The target is the subunit 1 domain protein of sulfate adenylyltransferase from Mycobacteroides abscessus, possibly one domain of the full protein. Enzymes of this family activate sulfate so that cells can use it. The binder is an antibody Fv, a heavy and a light variable domain, numbered sequentially along each chain.

Target sequence: MDASRGDLIASLDVPDPVSELDGTVCWLADKPLKAGARLLLKHGTRTVPAIIGALVERFDEQNLSADPAPESLELNDIGQISIRLAEAISVDEYVDDRTAGSFLLIDPSSGNTLAAGLVGNALRAVELNRA

Starting binder: VH: EVQLVQSGAEVKKPGASVKVSCKASGYTFTDDDMYWVRQAPGQGLEWIGEISPDYGDTNFNEKFKSRATLTVDTSTSTAYLELSSLRSEDTAVYYCARNGIEDYWGQGTLVTVSS VL: DIQMTQSPSSLSASVGDRVTITCKASQNGRYLNAWFQQKPGKAPKGLIYSATRLHSGVPSRFSGSGSGTDFTLTISSLQPEDFATYYCQQINVYSDTFGQGTKVEIK

A model of the two together, with the target as the first chain:
């Protein structure tokens, strides 16, 4: 296992931690998501305080297009957002590592899941793979 | 139309508490966070904290965290700020405000703390 | 302890002038920036949110820019109704902080 141990040691590289990330989210709560929302981001075993910096676009499922700079994300909306974290975490884009690229947005007091998210721009990555 | 109507002016002695109300109308109360800001005479704006009416999540300026309580009553669409252990430097106009693309503020509530 | 410093503290300008107000945070706290206008005896009014986005009904002569610790509010052509005090706000994960204000007076 000496070659495997050397490969394992090399394969234990982790991405540099980030305190800002972009993600594609599906909003799962009745309260609309708006920029400036304070919530928790859960990724793997880490749960960290976060603030939503911008709502970049909202996916229009019927027309396979996106609305830029939406006012909010409503229940079941899919959108691209920017997120700022209180503590840096190690993530990969979802297209590169499905486990390391997924996260949840959590309501701090109730513990309810507010959104499921994928690091990066999963909507654009899916379109490129379809072509 | 969106309105935020605050309770009337208060005069308090040091060591007392005050509870300021902010009644919201013209929108779905649980859809937006409510935040509180004060302004002492001749001074700038100071953020106190915010509350999310749906689950009651709060965030506070550390300066106020031990003395301020934010609550809501969703049945009356009313937010409340309670500030305890009042000092003369707590004399200020207290505002409630709703965050959003459209920015809305209450008219302000003067709280005077004097012996 | 994050501090917000606006510059200048006050200024006098003529109608039609370009006015620039800056806001600097003492630390990079991954801030969202906002700007507010307050006229004497009135509640503040939001102008800019998310550093560059105008609130509804705000005239296009107002613009915001900046990132990190340094943010700027610009009034491209000052109007008589723009006489007011302007506050920056920086928003982080835990709290909001206002600058000390900039009073704009018409010459």

The site is a patch of strands and loops with mixed character. Lys31, Lys34, Arg38 and Arg84 supply positive charge, while Glu20, Asp22, Glu71 and Asp107 supply negative charge. Between them lie small and nonpolar residues such as Pro49, Ala50, Ile51, Gly53 and Ala54. In the starting model, the heavy chain's acidic residues face the lysines and Arg38, and the light chain covers much of the nonpolar surface.

Every structure here is a model, and each change in binding was judged by how a structure predictor rates the interface, not at the bench. Whether any of these antibodies really binds is unknown.

Problem: Heavy Asp57 sits in CDR-H2, near the target's Asp107. What happens with the swap D57W?

Solution: The swap is predicted to be beneficial, and this mutant becomes the current lead. Asp57 hydrogen-bonds to Ser109 but places a negative charge close to Asp107. Trp57 gives up those hydrogen bonds and packs against Arg38, Pro108 and Ser109. Trading a likely repulsion for broad aromatic contact probably helps, even though heavy Asp54 loses its salt bridge with Lys31 in this model.

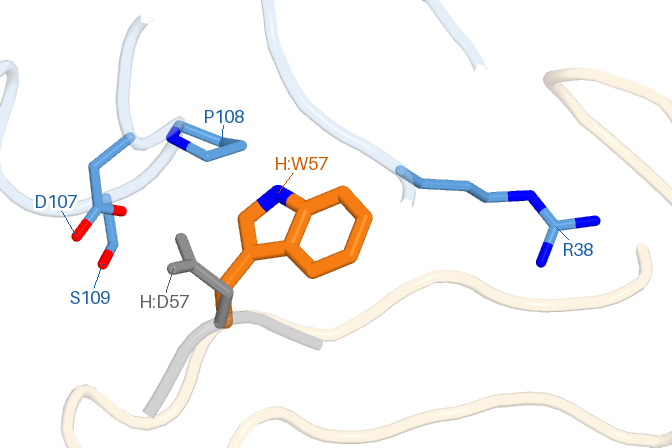
Heavy D57W, with the old side chain in gray, the new one in orange and target residues Arg38, Asp107, Pro108 and Ser109 in blue. These views use one predicted model apiece and draw its polar contacts as dashes; the text follows the consensus of the predictions, so the two can differ.

Problem: Two swaps arrive together, Y55N in heavy CDR-H2 and N92D in light CDR-L3. Does the pair suit a site that carries both Asp107 and Arg84?

Solution: The modelled interface improves again, and both swaps are carried forward in the new current lead. Heavy Tyr55 packs on Asp107 and Ser109; Asn55 keeps the Ser109 contact and hydrogen-bonds to Asp107. Light Asp92 keeps its backbone hydrogen bond to Arg38 and adds a salt bridge with Arg84. Heavy Asp54 also regains its salt bridge with Lys31. More polar and charged pairing is a plausible reason, but the two swaps can't be credited separately.

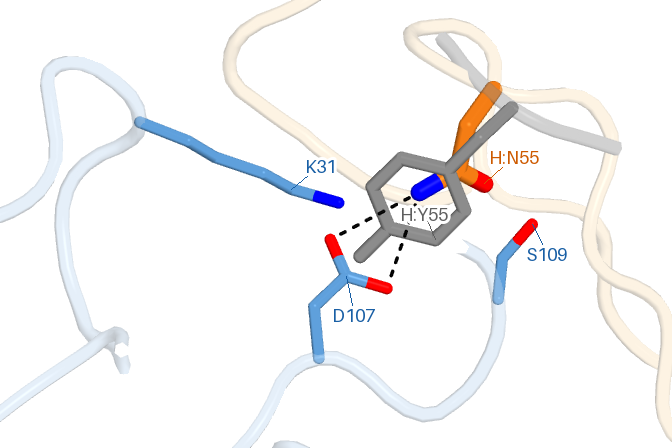
Heavy Y55N beside target residues Lys31, Asp107 and Ser109.

Problem: What if heavy CDR-H2 takes E50Y while light CDR-L1 takes L32Q?

Solution: This mutant scores far below the current lead, which stays in place. Heavy Glu50 holds a salt bridge with Arg38, whereas Tyr50 only packs against it. Light Leu32 packs on Gly53 and Arg84, and Gln32 makes only loose contact there. Losing a charge pair and a nonpolar contact together probably hurts, though the share of each swap is unknown.

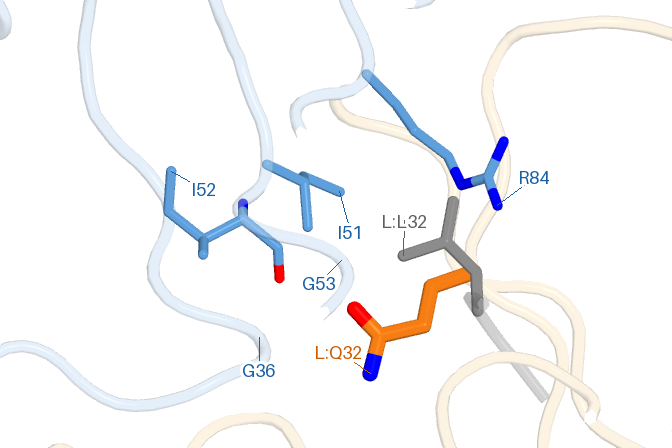
Light L32Q near target residues Gly36, Ile51, Ile52, Gly53 and Arg84.

Problem: Can heavy CDR-H3 use a larger, charged residue, G100E, while light CDR-L3 takes D92T?

Solution: The pair is predicted to be neutral, so the current lead is kept. Heavy Gly100 has little contact, while Glu100 packs on Lys34, Gly36 and Ala37. On the light chain, Thr92 keeps the backbone hydrogen bond to Arg38 but can't form Asp92's salt bridge with Arg84. The new contacts may offset the lost one, but the pair doesn't separate their effects.

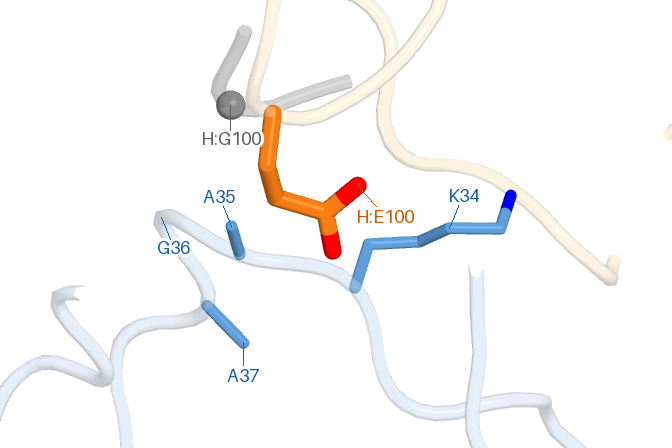
Heavy G100E alongside target residues Lys34, Ala35, Gly36 and Ala37.

Problem: Heavy Asn59, in CDR-H2, lies at the edge of Arg38. Is an aromatic ring more useful there, as in N59Y?

Solution: It makes no real difference in the prediction, and the lead is unchanged. Asn59 has only slight contact with Arg38, while Tyr59 packs on it. At the same time, heavy Trp57 no longer packs on Arg38 and heavy Tyr35 loses its hydrogen bond to it. The new ring may simply replace contacts that Arg38 already had.

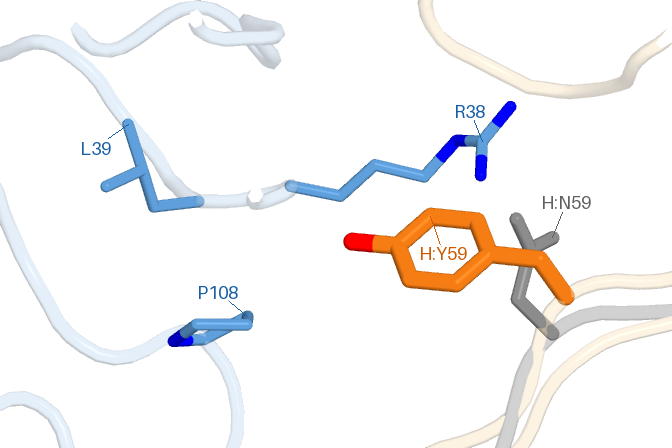
Heavy N59Y near target residues Arg38, Leu39 and Pro108.

Problem: Light Ser50, in CDR-L2, is small and sits over Gly53 and Ala54, with Glu71 within reach of a longer side chain. What does S50R do?

Solution: The predicted effect is strongly negative, so Ser50 stays. Ser50 hydrogen-bonds to the backbone of Gly53 and packs on Ala54. Arg50 instead forms a salt bridge with Glu71, hydrogen-bonds to the backbone of Leu55 and Pro70, and packs on Ala35. On paper that is a richer set of contacts. The bulk of Arg may disturb the close fit, but the listed contacts don't explain so large a drop.

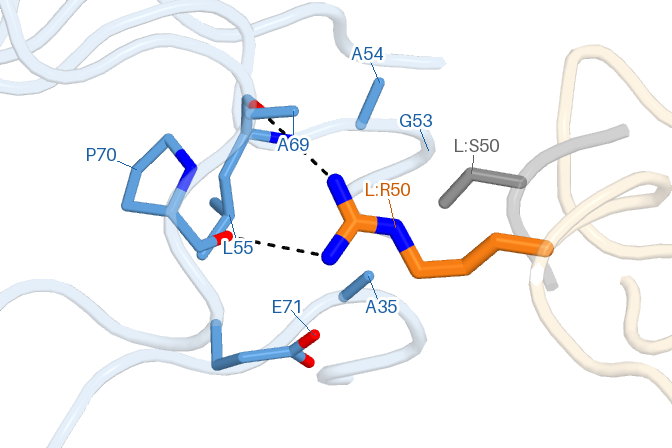
Light S50R among target residues Ala35, Gly53, Ala54, Leu55, Ala69, Pro70 and Glu71.

Problem: How does the interface respond to two conservative swaps, S52T in heavy CDR-H2 and R30K in light CDR-L1?

Solution: The double mutant comes out behind in the prediction, and neither swap is kept. Heavy residue 52 only grazes Lys31 as either Ser or Thr. The visible change is on the light chain: Arg30 has salt bridges with Glu20 and Asp22 and a hydrogen bond to Ser82, while Lys30 retains only slight contact with Glu20. That loss could matter, but this pair alone can't assign the blame.

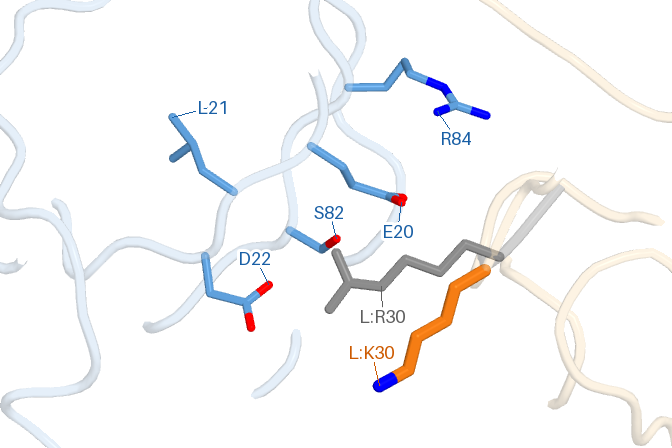
Light R30K near target residues Glu20, Leu21, Asp22, Ser82 and Arg84.

Problem: Light Tyr94, in CDR-L3, rests on Pro49 and Ala86. Can it become acidic through Y94E while CDR-L2 takes S56G?

Solution: The modelled interface deteriorates, and the current lead holds. Tyr94 packs on both nonpolar residues, whereas Glu94 has only weak contact with them and with Arg38. Light Ser56 had little contact to lose. A charged side chain is a poor match for Pro49 and Ala86, which is a likely part of the answer, although the swaps were made together.

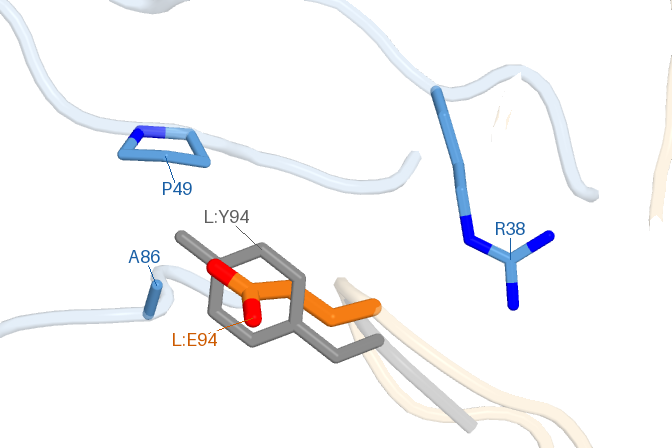
Light Y94E beside target residues Arg38, Pro49 and Ala86.

Problem: Heavy Asp31, in CDR-H1, packs on Pro32. Would the large aromatic of D31W do better?

Solution: This one is predicted to be deleterious, leaving the lead as it was. Trp31 still packs on Pro32, so there is no clear local gain. On the light chain, Arg30 loses its salt bridge with Asp22 and its hydrogen bond to Ser82. Removing a negative charge from a region near lysines may also count against the swap.

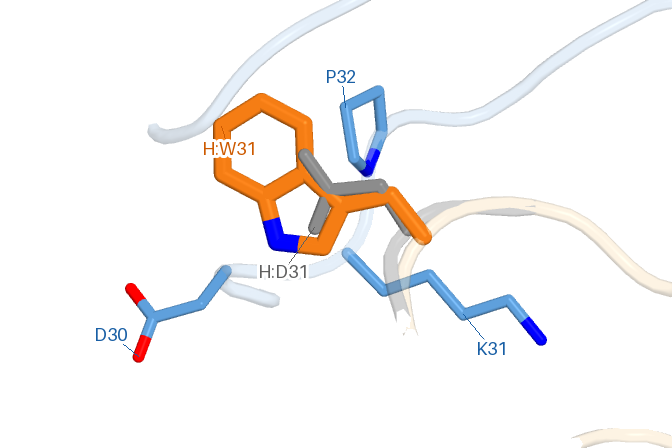
Heavy D31W near target residues Asp30, Lys31 and Pro32.

Problem: What does light R30K do by itself, with heavy Ser52 left alone?

Solution: Alone, the swap is predicted to be neutral, and Arg30 remains in the current lead. The model swaps Arg30's salt bridges with Glu20 and Asp22, and its bond to Ser82, for a backbone hydrogen bond from Lys30 to Glu20. Keeping the positive charge near two acids may be enough. The earlier drop with S52T therefore can't be pinned on R30K alone; S52T, or the combination, is a likelier source.

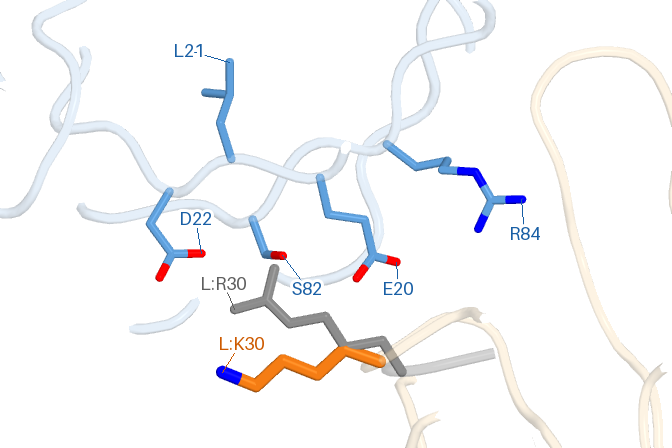
Light R30K, as a single swap, near target residues Glu20, Leu21, Asp22, Ser82 and Arg84.

Problem: Light Val93, in CDR-L3, sits among Pro49, Ala50, Ile51 and Ala86. Is there room for V93W?

Solution: The mutant scores below the lead, so Val93 stays. Val93 packs across those four residues as well as Arg84 and Leu85. Trp93 keeps the backbone hydrogen bond to Arg38 but shifts its packing to Arg38, Leu39, Leu40, Pro49 and Pro108. The ring is probably too large for the spot that Val fills.

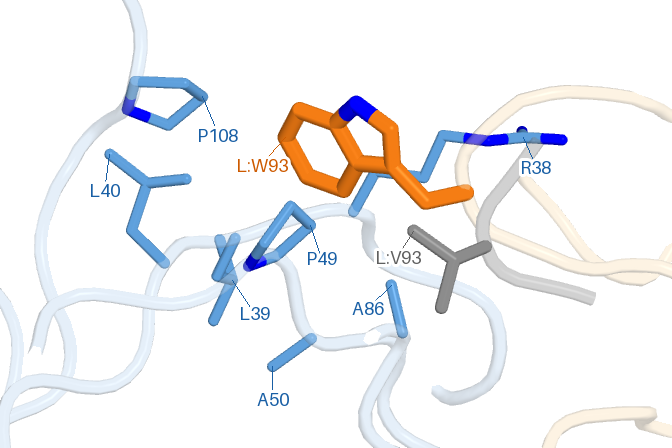
Light V93W among target residues Arg38, Leu39, Leu40, Pro49, Ala50, Ala86 and Pro108.

Problem: Heavy Asp54, in CDR-H2, pairs with Lys31. Does the same charge on a longer side chain, D54E, work as well?

Solution: No, the predicted effect is negative and Asp54 is retained. Both residues pack on Lys31 and both lie close to the like-charged Asp107, but only Asp54 forms the salt bridge with Lys31. Heavy Ser52 gains a hydrogen bond to that lysine, which doesn't appear to compensate. The extra length seems to suit this spot poorly.

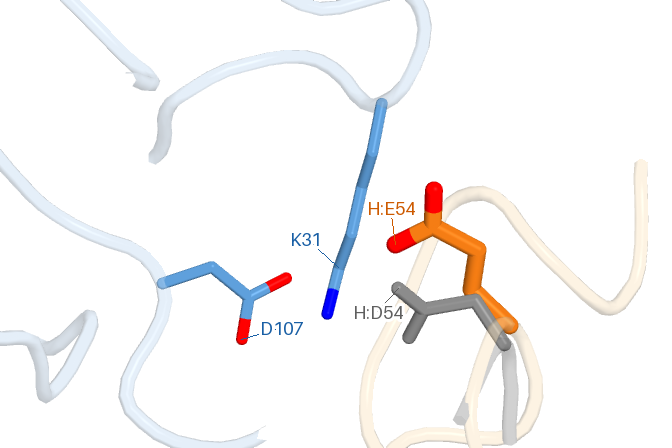
Heavy D54E near target residues Lys31 and Asp107.

Problem: Heavy Ile101, in CDR-H3, packs on Ala35. How much does trimming it slightly, with I101V, matter?

Solution: Enough to put the mutant behind in the prediction, so Ile101 stays. Val101 packs on Glu71 instead of Ala35, and heavy Tyr35 loses its hydrogen bond to Arg38. The smaller side chain probably fills the space less well.

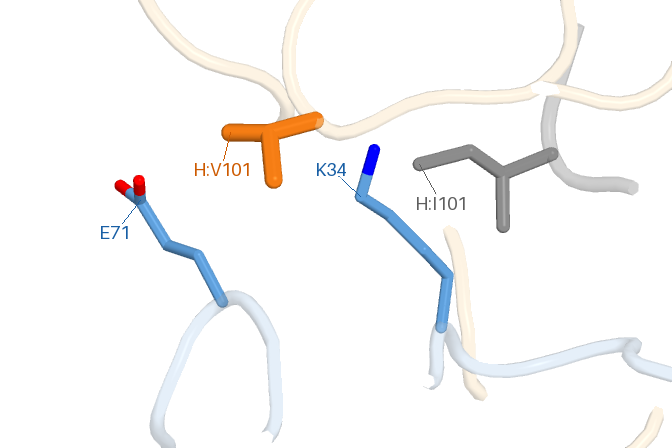
Heavy I101V near target residues Lys34 and Glu71, with the old binder laid onto the new pose.

Problem: Light Tyr31, in CDR-L1, lies over Gly53, Ala54 and Ser82. Can a smaller nonpolar residue stand in, as in Y31V?

Solution: The swap is predicted to be deleterious, and the current lead keeps its Tyr. Tyr31 packs on all three residues, but Val31 manages only slight contact with Arg84. Light Ser50 also stops packing on Ala54. Lost aromatic surface is the likely reason.

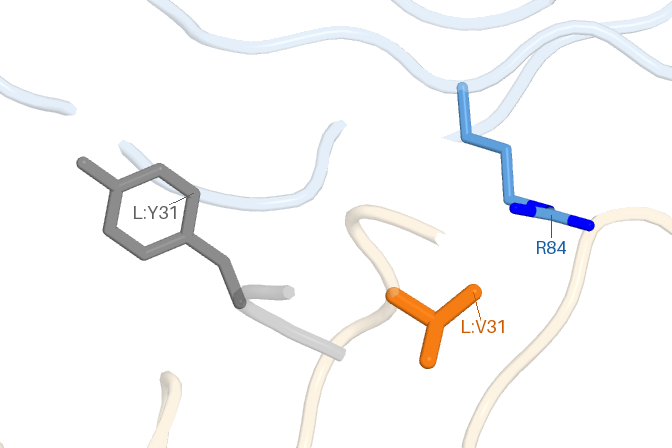
Light Y31V near target residue Arg84, with the old binder laid onto the new pose.

Problem: What if heavy Ile101 is cut back further, with I101A, while light CDR-L1 takes N28I?

Solution: The modelled interface deteriorates badly, and both swaps are dropped. Ala101 packs on Glu71 rather than Ala35. Light Asn28 makes a backbone hydrogen bond to Arg84, and Ile28 has no lasting contact. Less nonpolar bulk at heavy 101 fits the milder loss seen with Val, but N28I may contribute too.

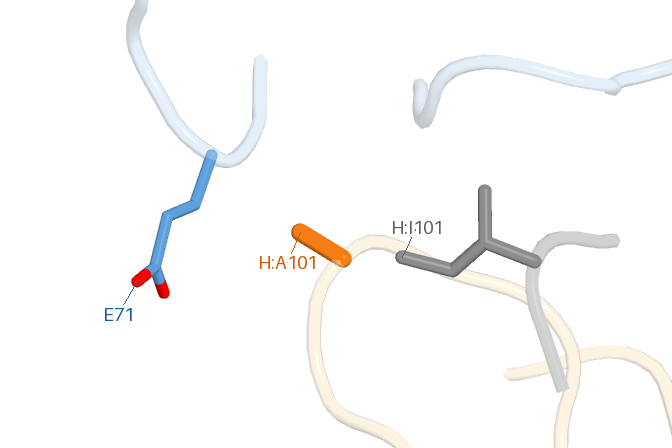
Heavy I101A near target residue Glu71, with the old binder laid onto the new pose.

Problem: Heavy Ser52, in CDR-H2, lies between Lys31 and Asp107. Is a long positive side chain, S52R, useful there?

Solution: It scores below the current lead, which is kept. Ser52 has only slight contact with Lys31. Arg52 gains a salt bridge with Asp107 and a hydrogen bond to the backbone of Arg38, but it also brings a positive charge close to Lys31. That repulsion may outweigh the gains.

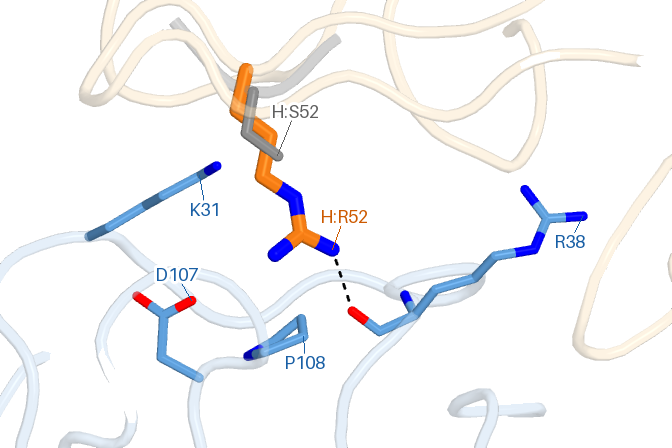
Heavy S52R among target residues Lys31, Arg38, Asp107 and Pro108.

Problem: Heavy Asn99, in CDR-H3, has little contact with the target. Is it free to become aromatic, as in N99F?

Solution: Far from it: the mutant falls well behind in the prediction, and Asn99 stays. Asn99 only skims Lys34, and Phe99 has no steady contact at all. Elsewhere, heavy Tyr35 loses its hydrogen bond to Arg38 and light Asn28 loses its own to Arg84. These losses don't fully explain the size of the drop.

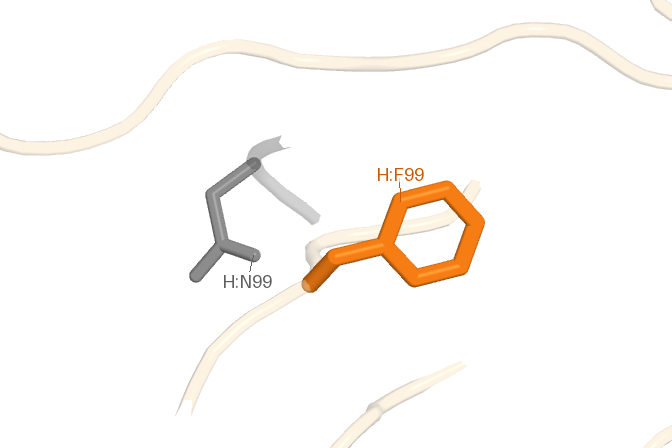
Heavy N99F with the old binder laid onto the new pose, where no target residue is close enough to be drawn.

The overall best is the mutant carrying heavy D57W and Y55N with light N92D, predicted to be far better than the start.

Final binder: VH: EVQLVQSGAEVKKPGASVKVSCKASGYTFTDDDMYWVRQAPGQGLEWIGEISPDNGWTNFNEKFKSRATLTVDTSTSTAYLELSSLRSEDTAVYYCARNGIEDYWGQGTLVTVSS VL: DIQMTQSPSSLSASVGDRVTITCKASQNGRYLNAWFQQKPGKAPKGLIYSATRLHSGVPSRFSGSGSGTDFTLTISSLQPEDFATYYCQQIDVYSDTFGQGTKVEIK

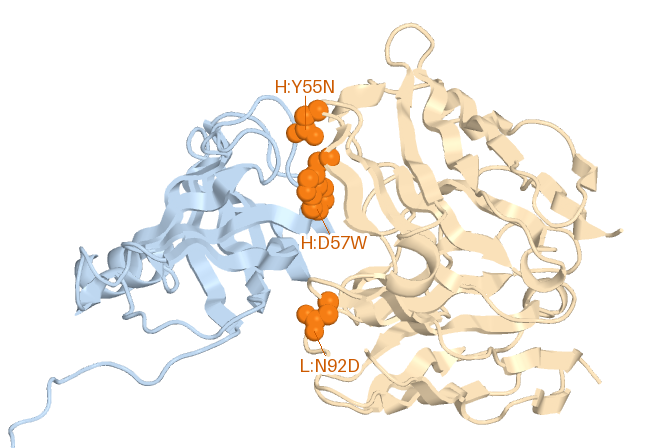
The whole final complex, with the target in pale blue, the binder in pale orange and the side chains that differ from the start as orange spheres.

What does this target want from a binder? On the heavy chain, the predictions favor acidic residues facing the basic patch. Asp54 pairs with Lys31, and even Glu does worse there. Asp32 and Asp33 pair with Lys34 and Lys31 in the model, though neither was varied. Near Asp107, Trp57 is favored over an acid, and Asn55 is favored as part of a pair with light Asp92. Asp92 itself is less certain, since replacing it alongside G100E was neutral. Heavy 101 wants the full nonpolar bulk of Ile.

On the light chain, the predictions favor Val93 and Tyr31 over the nonpolar and small residues. Tyr94 and Leu32 look useful too, but were tested only alongside other swaps. Position 30 should be positive, with Arg and Lys about equal when tested alone, and position 50 should stay small.

What to avoid is a bulky residue where a small one fits, as at light 50 and 93, and a positive charge beside Lys31. Glu is also a doubtful choice over Pro49 and Ala86. New contacts alone are no guarantee, as light S50R shows, and a residue with little contact, such as heavy Asn99, can still be costly to change.